# Side-chain changes in a minibinder against a Pseudacidovorax helix-turn-helix protein

The only tyrosine of the target, a helix-turn-helix protein from Pseudacidovorax, lay at the end of a helix, in a site that also took in an alanine-rich helical face and an extended loop. Variants of a 93-residue minibinder were compared at this site. All structures were computational predictions, and all outcomes were calculated from the modelled interfaces rather than measured.

Target sequence: MAQGKRISTDIGDDALHTIQTLGAAAKAARLAAGEGQAAAAARLGVHVQTIGRIESGEPGVSVGHMVGLLALYGIGVQPQPPQDR

Starting binder sequence: MNPPPELEISEETALKILDVLLAPEGPGAIAAAESVLAAVESSPPDEVDLSKASALPPEYNFRIRVAGGKMRRLKRLMRRRLRRRIRELRRAQ

Modelled complex:
Amino acid sequence: MAQGKRISTDIGDDALHTIQTLGAAAKAARLAAGEGQAAAAARLGVHVQTIGRIESGEPGVSVGHMVGLLALYGIGVQPQPPQDR
Amino acid sequence: MNPPPELEISEETALKILDVLLAPEGPGAIAAAESVLAAVESSPPDEVDLSKASALPPEYNFRIRVAGGKMRRLKRLMRRRLRRRIRELRRAQ
């Protein structure tokens, strides 16, 4: 079974979950504002496909685009203190 | 296990997001609304931690903050909306 190229580490999974969570928050905020993806894309200056990738939490999305989309709807991402394990 | 992302959101936007999360009807809608209410009640005073809402999809596991004194008001408004929504959903059964 050839699965060596897919990312499935704890570090990778945590980052992916974070990205997906931020994307879901952006989508909920866009829907709360009553805006379609095309309108959000126009406001952010990106293709509509980029909104879809941000909202689904694709691991290659630009951090700048993610933060920008959240900011369109008044959402700030707070710095997180180091975790206590 | 990393803590859920912390999002600074205005009171108005947080309430609108709540309405979007609670818009679905049908099976499981009451459980989802009840789990969000429990998360609001069990969260620390300065946040709402949606990762405590076990009946929500895990992509909604983020923490909501607003300005200090307004956080208590946000929680009061959220509880009122959640209880009203639960009553509506129960009557629709």

In the starting model, binder E6 and E8, in the first strand, formed backbone hydrogen bonds with target loop residues Q78 and G76. The binder's first helix and a later loop covered the target helix from T21 to A32. Each design below was made from the best one so far, called the reference, and compared with it. The starting binder was the first reference, and all changes were to the binder.

(1) P3A and P5I were made together in the binder's N-terminal loop, where P3 had rested on target Q83 and P5 on target T18, T21 and L22. Once both were introduced, the predicted interaction weakened, and they were dropped. The complex could not be modelled reliably. Removing rigid prolines may have loosened the loop or spoiled its fit, but this design alone could not separate the two changes.

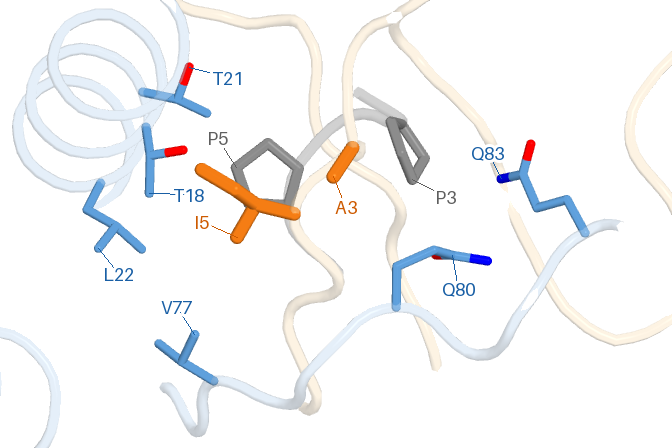
P3A and P5I with target T18, T21, L22 and Q83; old side chains are gray, new ones orange and target residues blue. The close-ups each come from a single predicted structure, whose polar contacts are dashed; some don't hold up in repeat predictions, and the text doesn't count them.

(2) P3Q put a flexible, polar side chain in place of the loop proline that lay against target Q83. The change likely left complex formation unaffected and was not kept. Q3 only grazed target Q80 and Q83, while binder K16 gained a contact with target A32. The proline's contact near the target's tail appeared to be dispensable.

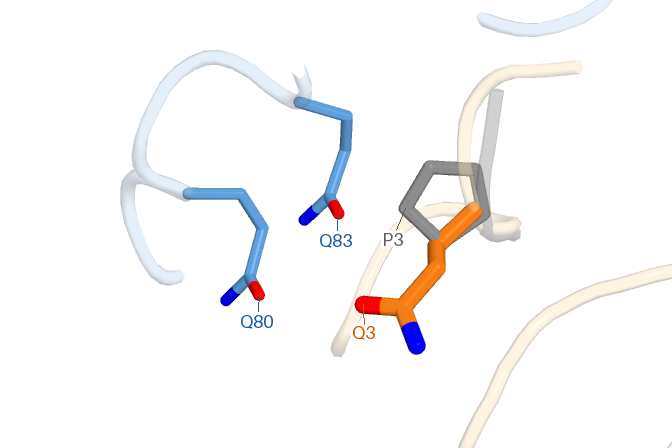
P3Q with target Q80 and Q83.

(3) L7K replaced a leucine in the first strand that had nestled against target I75 and V77. The predicted consequence was greatly weakened binding, and the reference stood. No dependable arrangement of the two chains emerged. Lysine probably suited this hydrophobic patch poorly, since its charge would have to shed water with no partner to compensate.

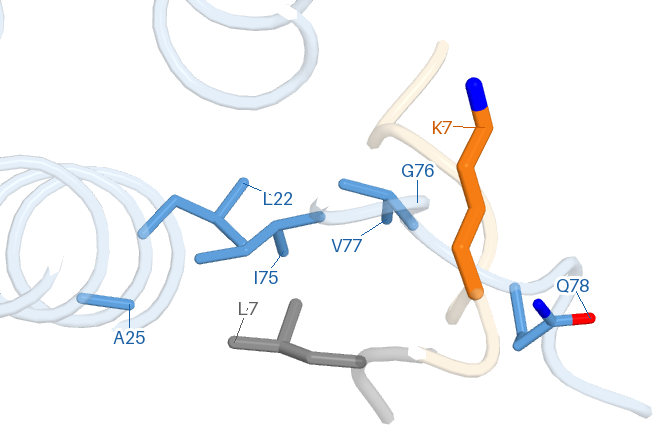
L7K, laid onto the reference pose, with target L22, A25, I75 and V77.

(4) V20T altered a valine in the first helix that had contacted target L31 and A32. Against the variant, the reference held a large advantage in computed binding and was retained. The variant's placement on the target was uncertain. Threonine has nearly the shape of valine, with a hydroxyl in place of a methyl, which suggested that this contact needed a nonpolar surface.

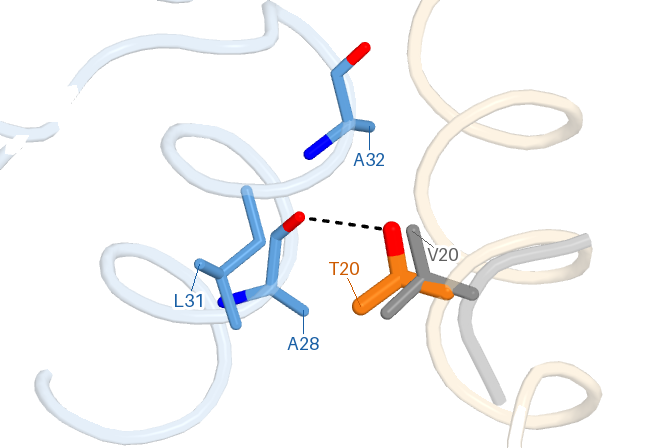
V20T with target A28, L31 and A32.

(5) P3A, now on its own, removed the proline ring that had met target Q83. Adding it to the binder was expected to make binding no different, and it was not adopted. A3 had no consistent contact with the target. Because that loss was tolerated, the weakening in design 1 pointed to P5I, at the position facing the target helix.

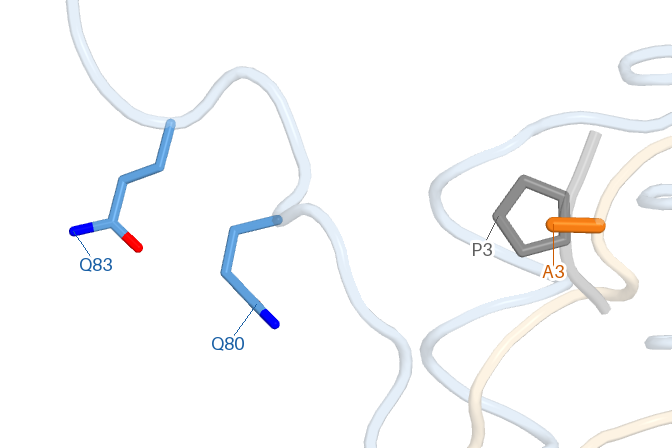
P3A with target Q80 and Q83.

(6) P58Y placed a large aromatic residue in the binder's later loop, where proline had only brushed target H17 and T21. Once it was introduced, the modelled interaction weakened, so P58 stayed. The model was too uncertain to assign new contacts. With so little direct contact to lose, the cost may have come from an altered loop shape or from crowding by the tyrosine.

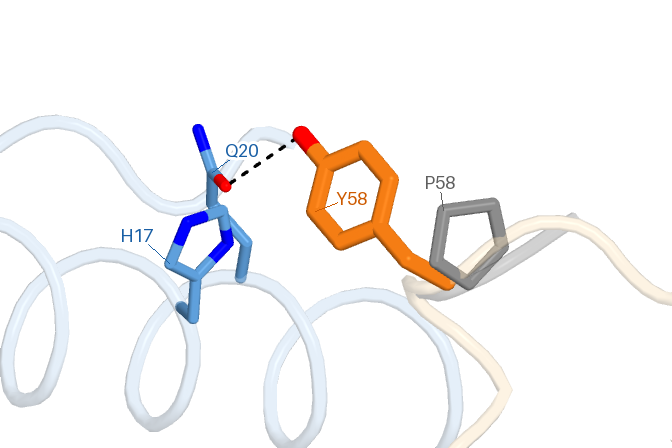
P58Y with target H17 and Q20.

(7) M1S and E6L were combined. The terminal M1 had scarcely reached target Q83, whereas E6, in the first strand, had lain against target Q78 and paired with its backbone. The two changes were predicted to favor complex formation strongly, and this design became the reference. L6 kept both interactions with Q78, and S1 lightly touched target D14 and Q83. Binder R63 gained a hydrogen bond to target Q80, while binder N2 lost its contact with target D14. Leucine may have covered Q78 without the cost of partly burying a charge, but neither change was tested alone, so the credit belonged to the pair.

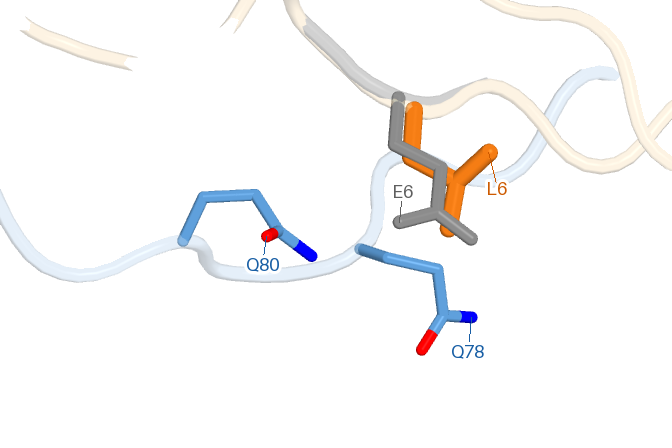
E6L with target Q78 and Q80.

(8) N61A shortened a loop asparagine that had made glancing contact with target H17 and T21. The computed consequence was strengthened binding, and the change joined M1S and E6L in the reference. A61 touched the same residues just as lightly, so the contacts did not explain the gain. One possibility was that a methyl sat more easily than a polar amide at the rim of the interface.

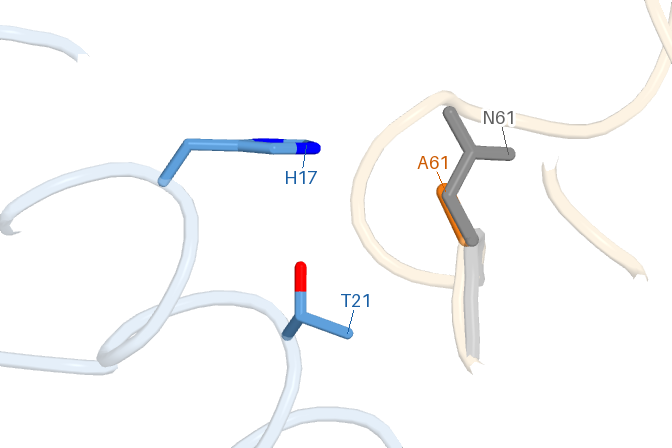
N61A with target H17 and T21.

(9) T13I exchanged a threonine in the first helix, only just in reach of target Y73, for a larger, nonpolar residue. In predicted binding, the comparison went heavily to the reference, which kept T13. I13 skimmed target Y73 and G74, a difference too small to account for the result. The position may have needed threonine's hydroxyl or its smaller size.

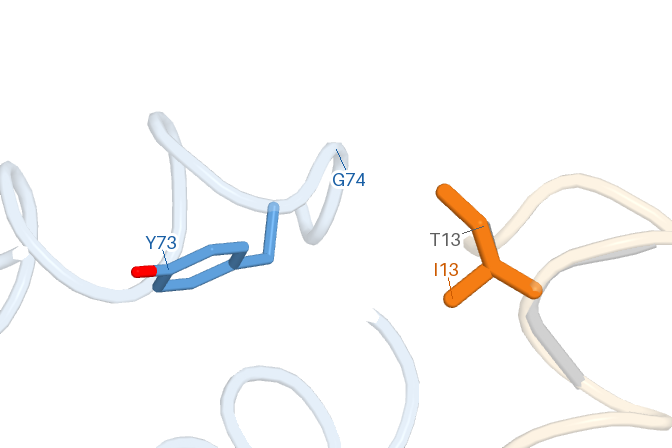
T13I with target Y73 and G74.

(10) L7N and K16W changed the strand leucine that sat on target I75 and V77 and a helix lysine that, in this reference, leaned on target A32. Adding both was expected to make binding much weaker, and neither was kept. No trustworthy model of the complex resulted. A polar residue at binder position 7 was a plausible cause, as in design 3, although the bulky tryptophan could also have contributed.

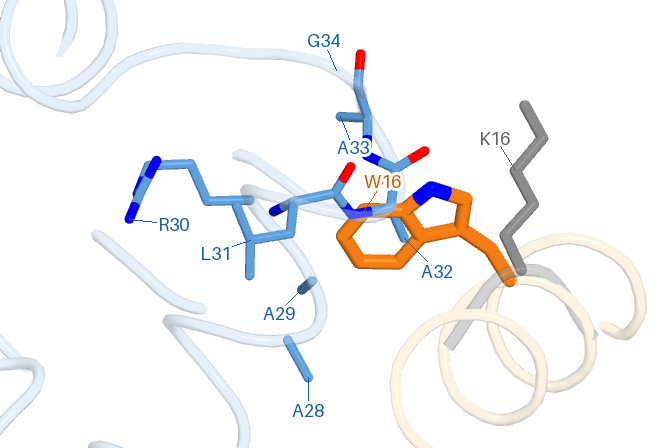
K16W, laid onto the reference pose, with target A28 through G34.

(11) V20Y enlarged the helix valine, which now fitted against target A28, L31 and A32. Once tyrosine was introduced, the predicted interaction weakened sharply, and the reference was unchanged. Y20 still met target A28 and L31 but not A32, and binder K16 also lost its contact with A32. The ring was probably too large to let the two helices lie close together.

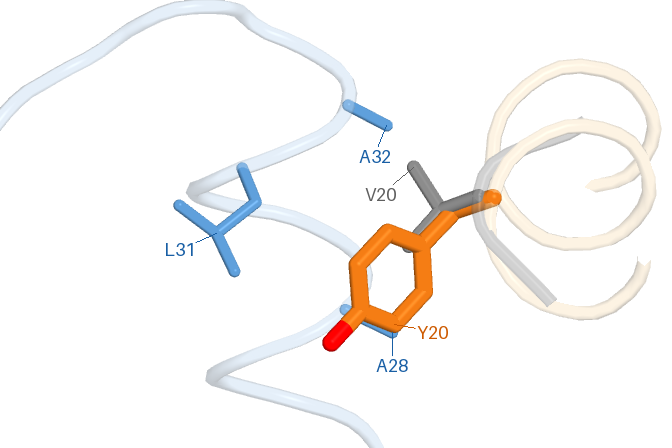
V20Y with target A28, L31 and A32.

(12) P3A was paired with R63K. In the reference, P3 had faintly touched target Q80, and R63, in the second strand, had hydrogen-bonded to that same residue. The pair likely left complex formation as it was and was not carried forward. A3 settled against target Q83, and K63 preserved the bond to Q80, suggesting that either long, basic side chain could serve as the donor.

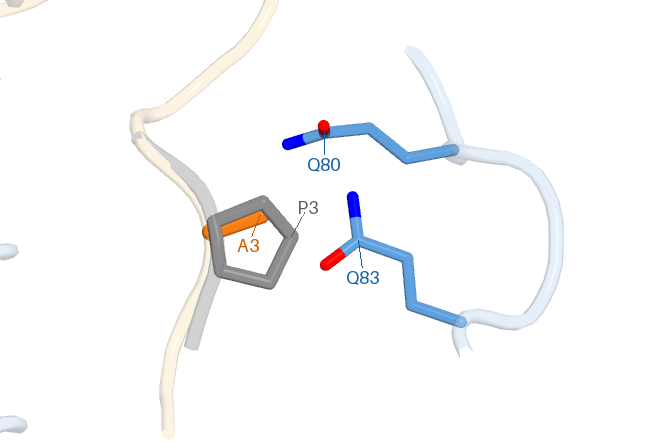
P3A with target Q80 and Q83.

(13) I17Y and A61L enlarged two residues: I17 in the first helix, which had covered target A28 and A29, and A61 in the loop, which had grazed target H17 and T21. The predicted consequence was far weaker binding, and both were discarded. The binder could not be placed with confidence. Target alanines allow a partner helix to approach closely, so tyrosine may have forced the helices apart, but its effect could not be separated from that of the leucine.

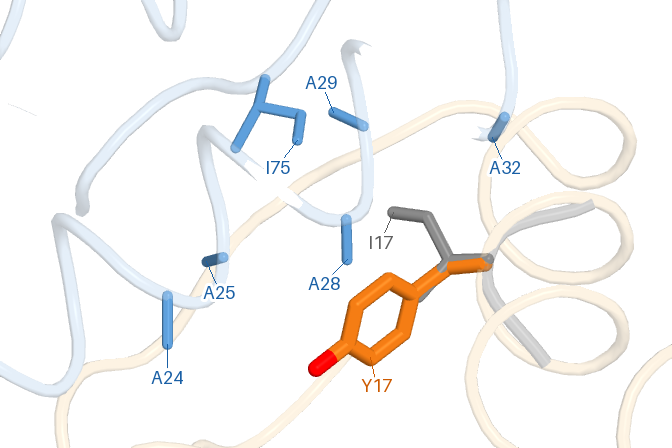
I17Y, laid onto the reference pose, with target A25, A28, A29 and I75.

(14) V20A trimmed the valine that had spanned target A28, L31 and A32. Set against this variant, the reference had a wide advantage in modelled binding and remained in place. A20 reached only target A32, and binder K16 lost its contact there. Taken with designs 4 and 11, this implied that position 20 needed both nonpolar character and a volume close to that of valine.

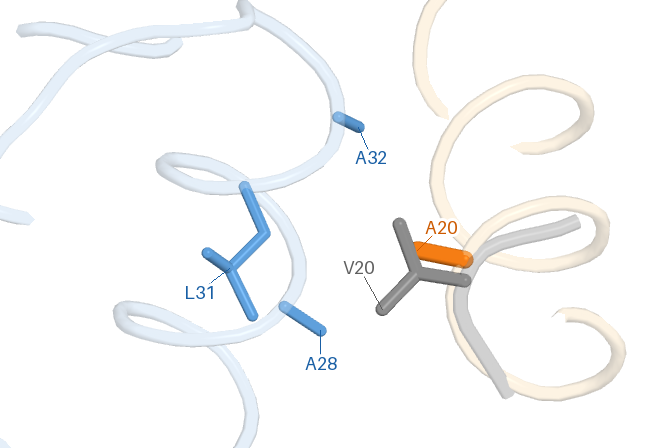
V20A with target A28, L31 and A32.

(15) V20M and F62Y changed the same helix valine, on target A28, L31 and A32, and a loop phenylalanine that had rested on target T21 and A25. Adding them was expected to make binding far weaker, and the reference stood. The prediction gave no reliable contacts. Methionine may have been too long for the valine's place, or the tyrosine hydroxyl may have lacked room or a partner; neither change was isolated.

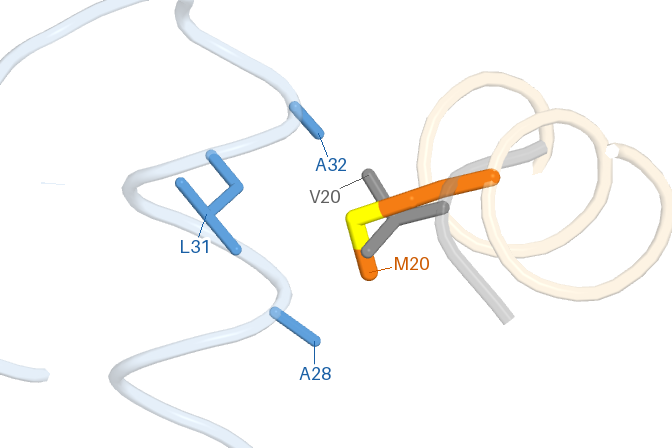
V20M with target A28, L31 and A32.

(16) P3A was combined with E59A. P3 had made light contact with target Q80, and E59, in the later loop, had lain against target A24. Once both were introduced, the computed interaction weakened, and they were not retained. A3 formed a backbone hydrogen bond to target Q80, while A59 only skimmed target Q20, T21 and A24. Since P3A had been tolerated in designs 5 and 12, the lost packing of the longer glutamate was the likelier cause.

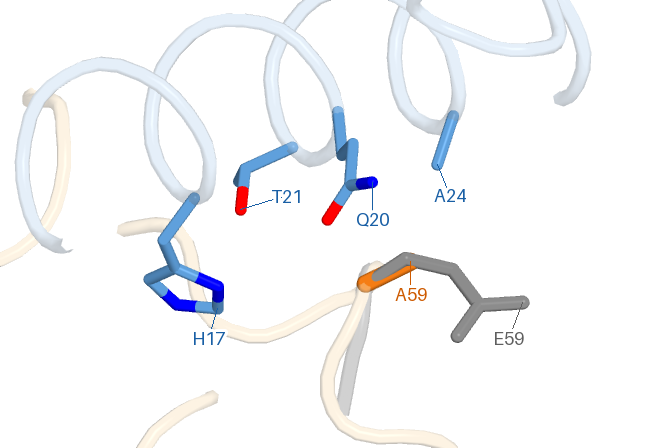
E59A with target H17, Q20, T21 and A24.

(17) I9M replaced a branched residue just after the first strand, where it had contacted target I75. The change was predicted to favor complex formation and was taken into the reference. M9 remained against target I75, and binder T13 now met I75 as well. The more flexible, unbranched methionine may have let the neighboring helix settle closer to the target loop.

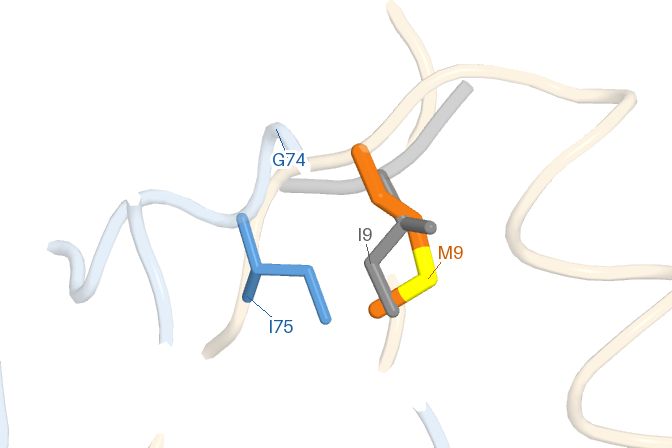
I9M with target G74 and I75.

Design 17, carrying M1S, E6L, I9M and N61A, was the best overall. Its interface was modelled with confidence, and its predicted binding was far better than that of the starting binder.

Final binder sequence: SNPPPLLEMSEETALKILDVLLAPEGPGAIAAAESVLAAVESSPPDEVDLSKASALPPEYAFRIRVAGGKMRRLKRLMRRRLRRRIRELRRAQ

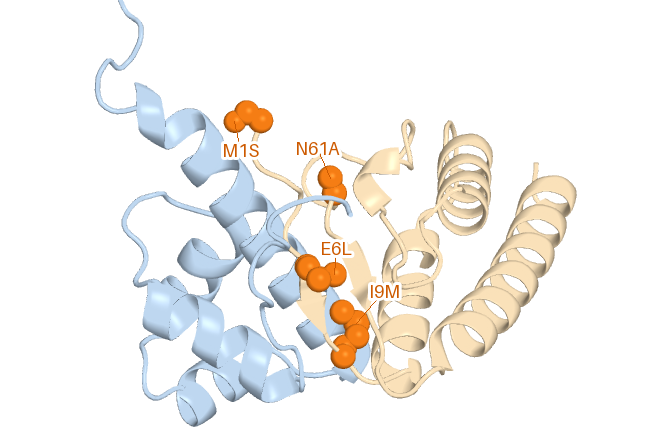
The whole final complex, with the target in pale blue, the binder in pale orange and side chains that differ from the start as orange spheres.

Along the target loop, the predictions favored a binder strand whose backbone, at positions 6 and 8, paired with target Q78 and G76, supported by hydrogen bonds from binder E8 and R65 to Q78. Nonpolar side chains surrounded this pairing: leucine at 7 against target I75 and V77, methionine at 9 against I75, and leucine at 6 against Q78, the last tested only together with serine at 1. At binder position 13, threonine was much preferred to isoleucine.

On the target helix, the predictions favored a close fit. Binder position 20 called for valine against target A28, L31 and A32, beside binder I17 on target A28 and A29. Binder P5, E59, Y60 and F62 covered the stretch from target T21 to A25, with proline at 58 and alanine at 61 preferred at the rim. The evidence for P5, I17, E59 and F62 came from paired changes, and Y60 was never varied. Binder position 3 was permissive, and position 63 accepted lysine. The changes to avoid, by these predictions, were charged or polar residues at 7, a polar, smaller or much larger residue at 20, and added bulk where the binder lay close to the target's alanines.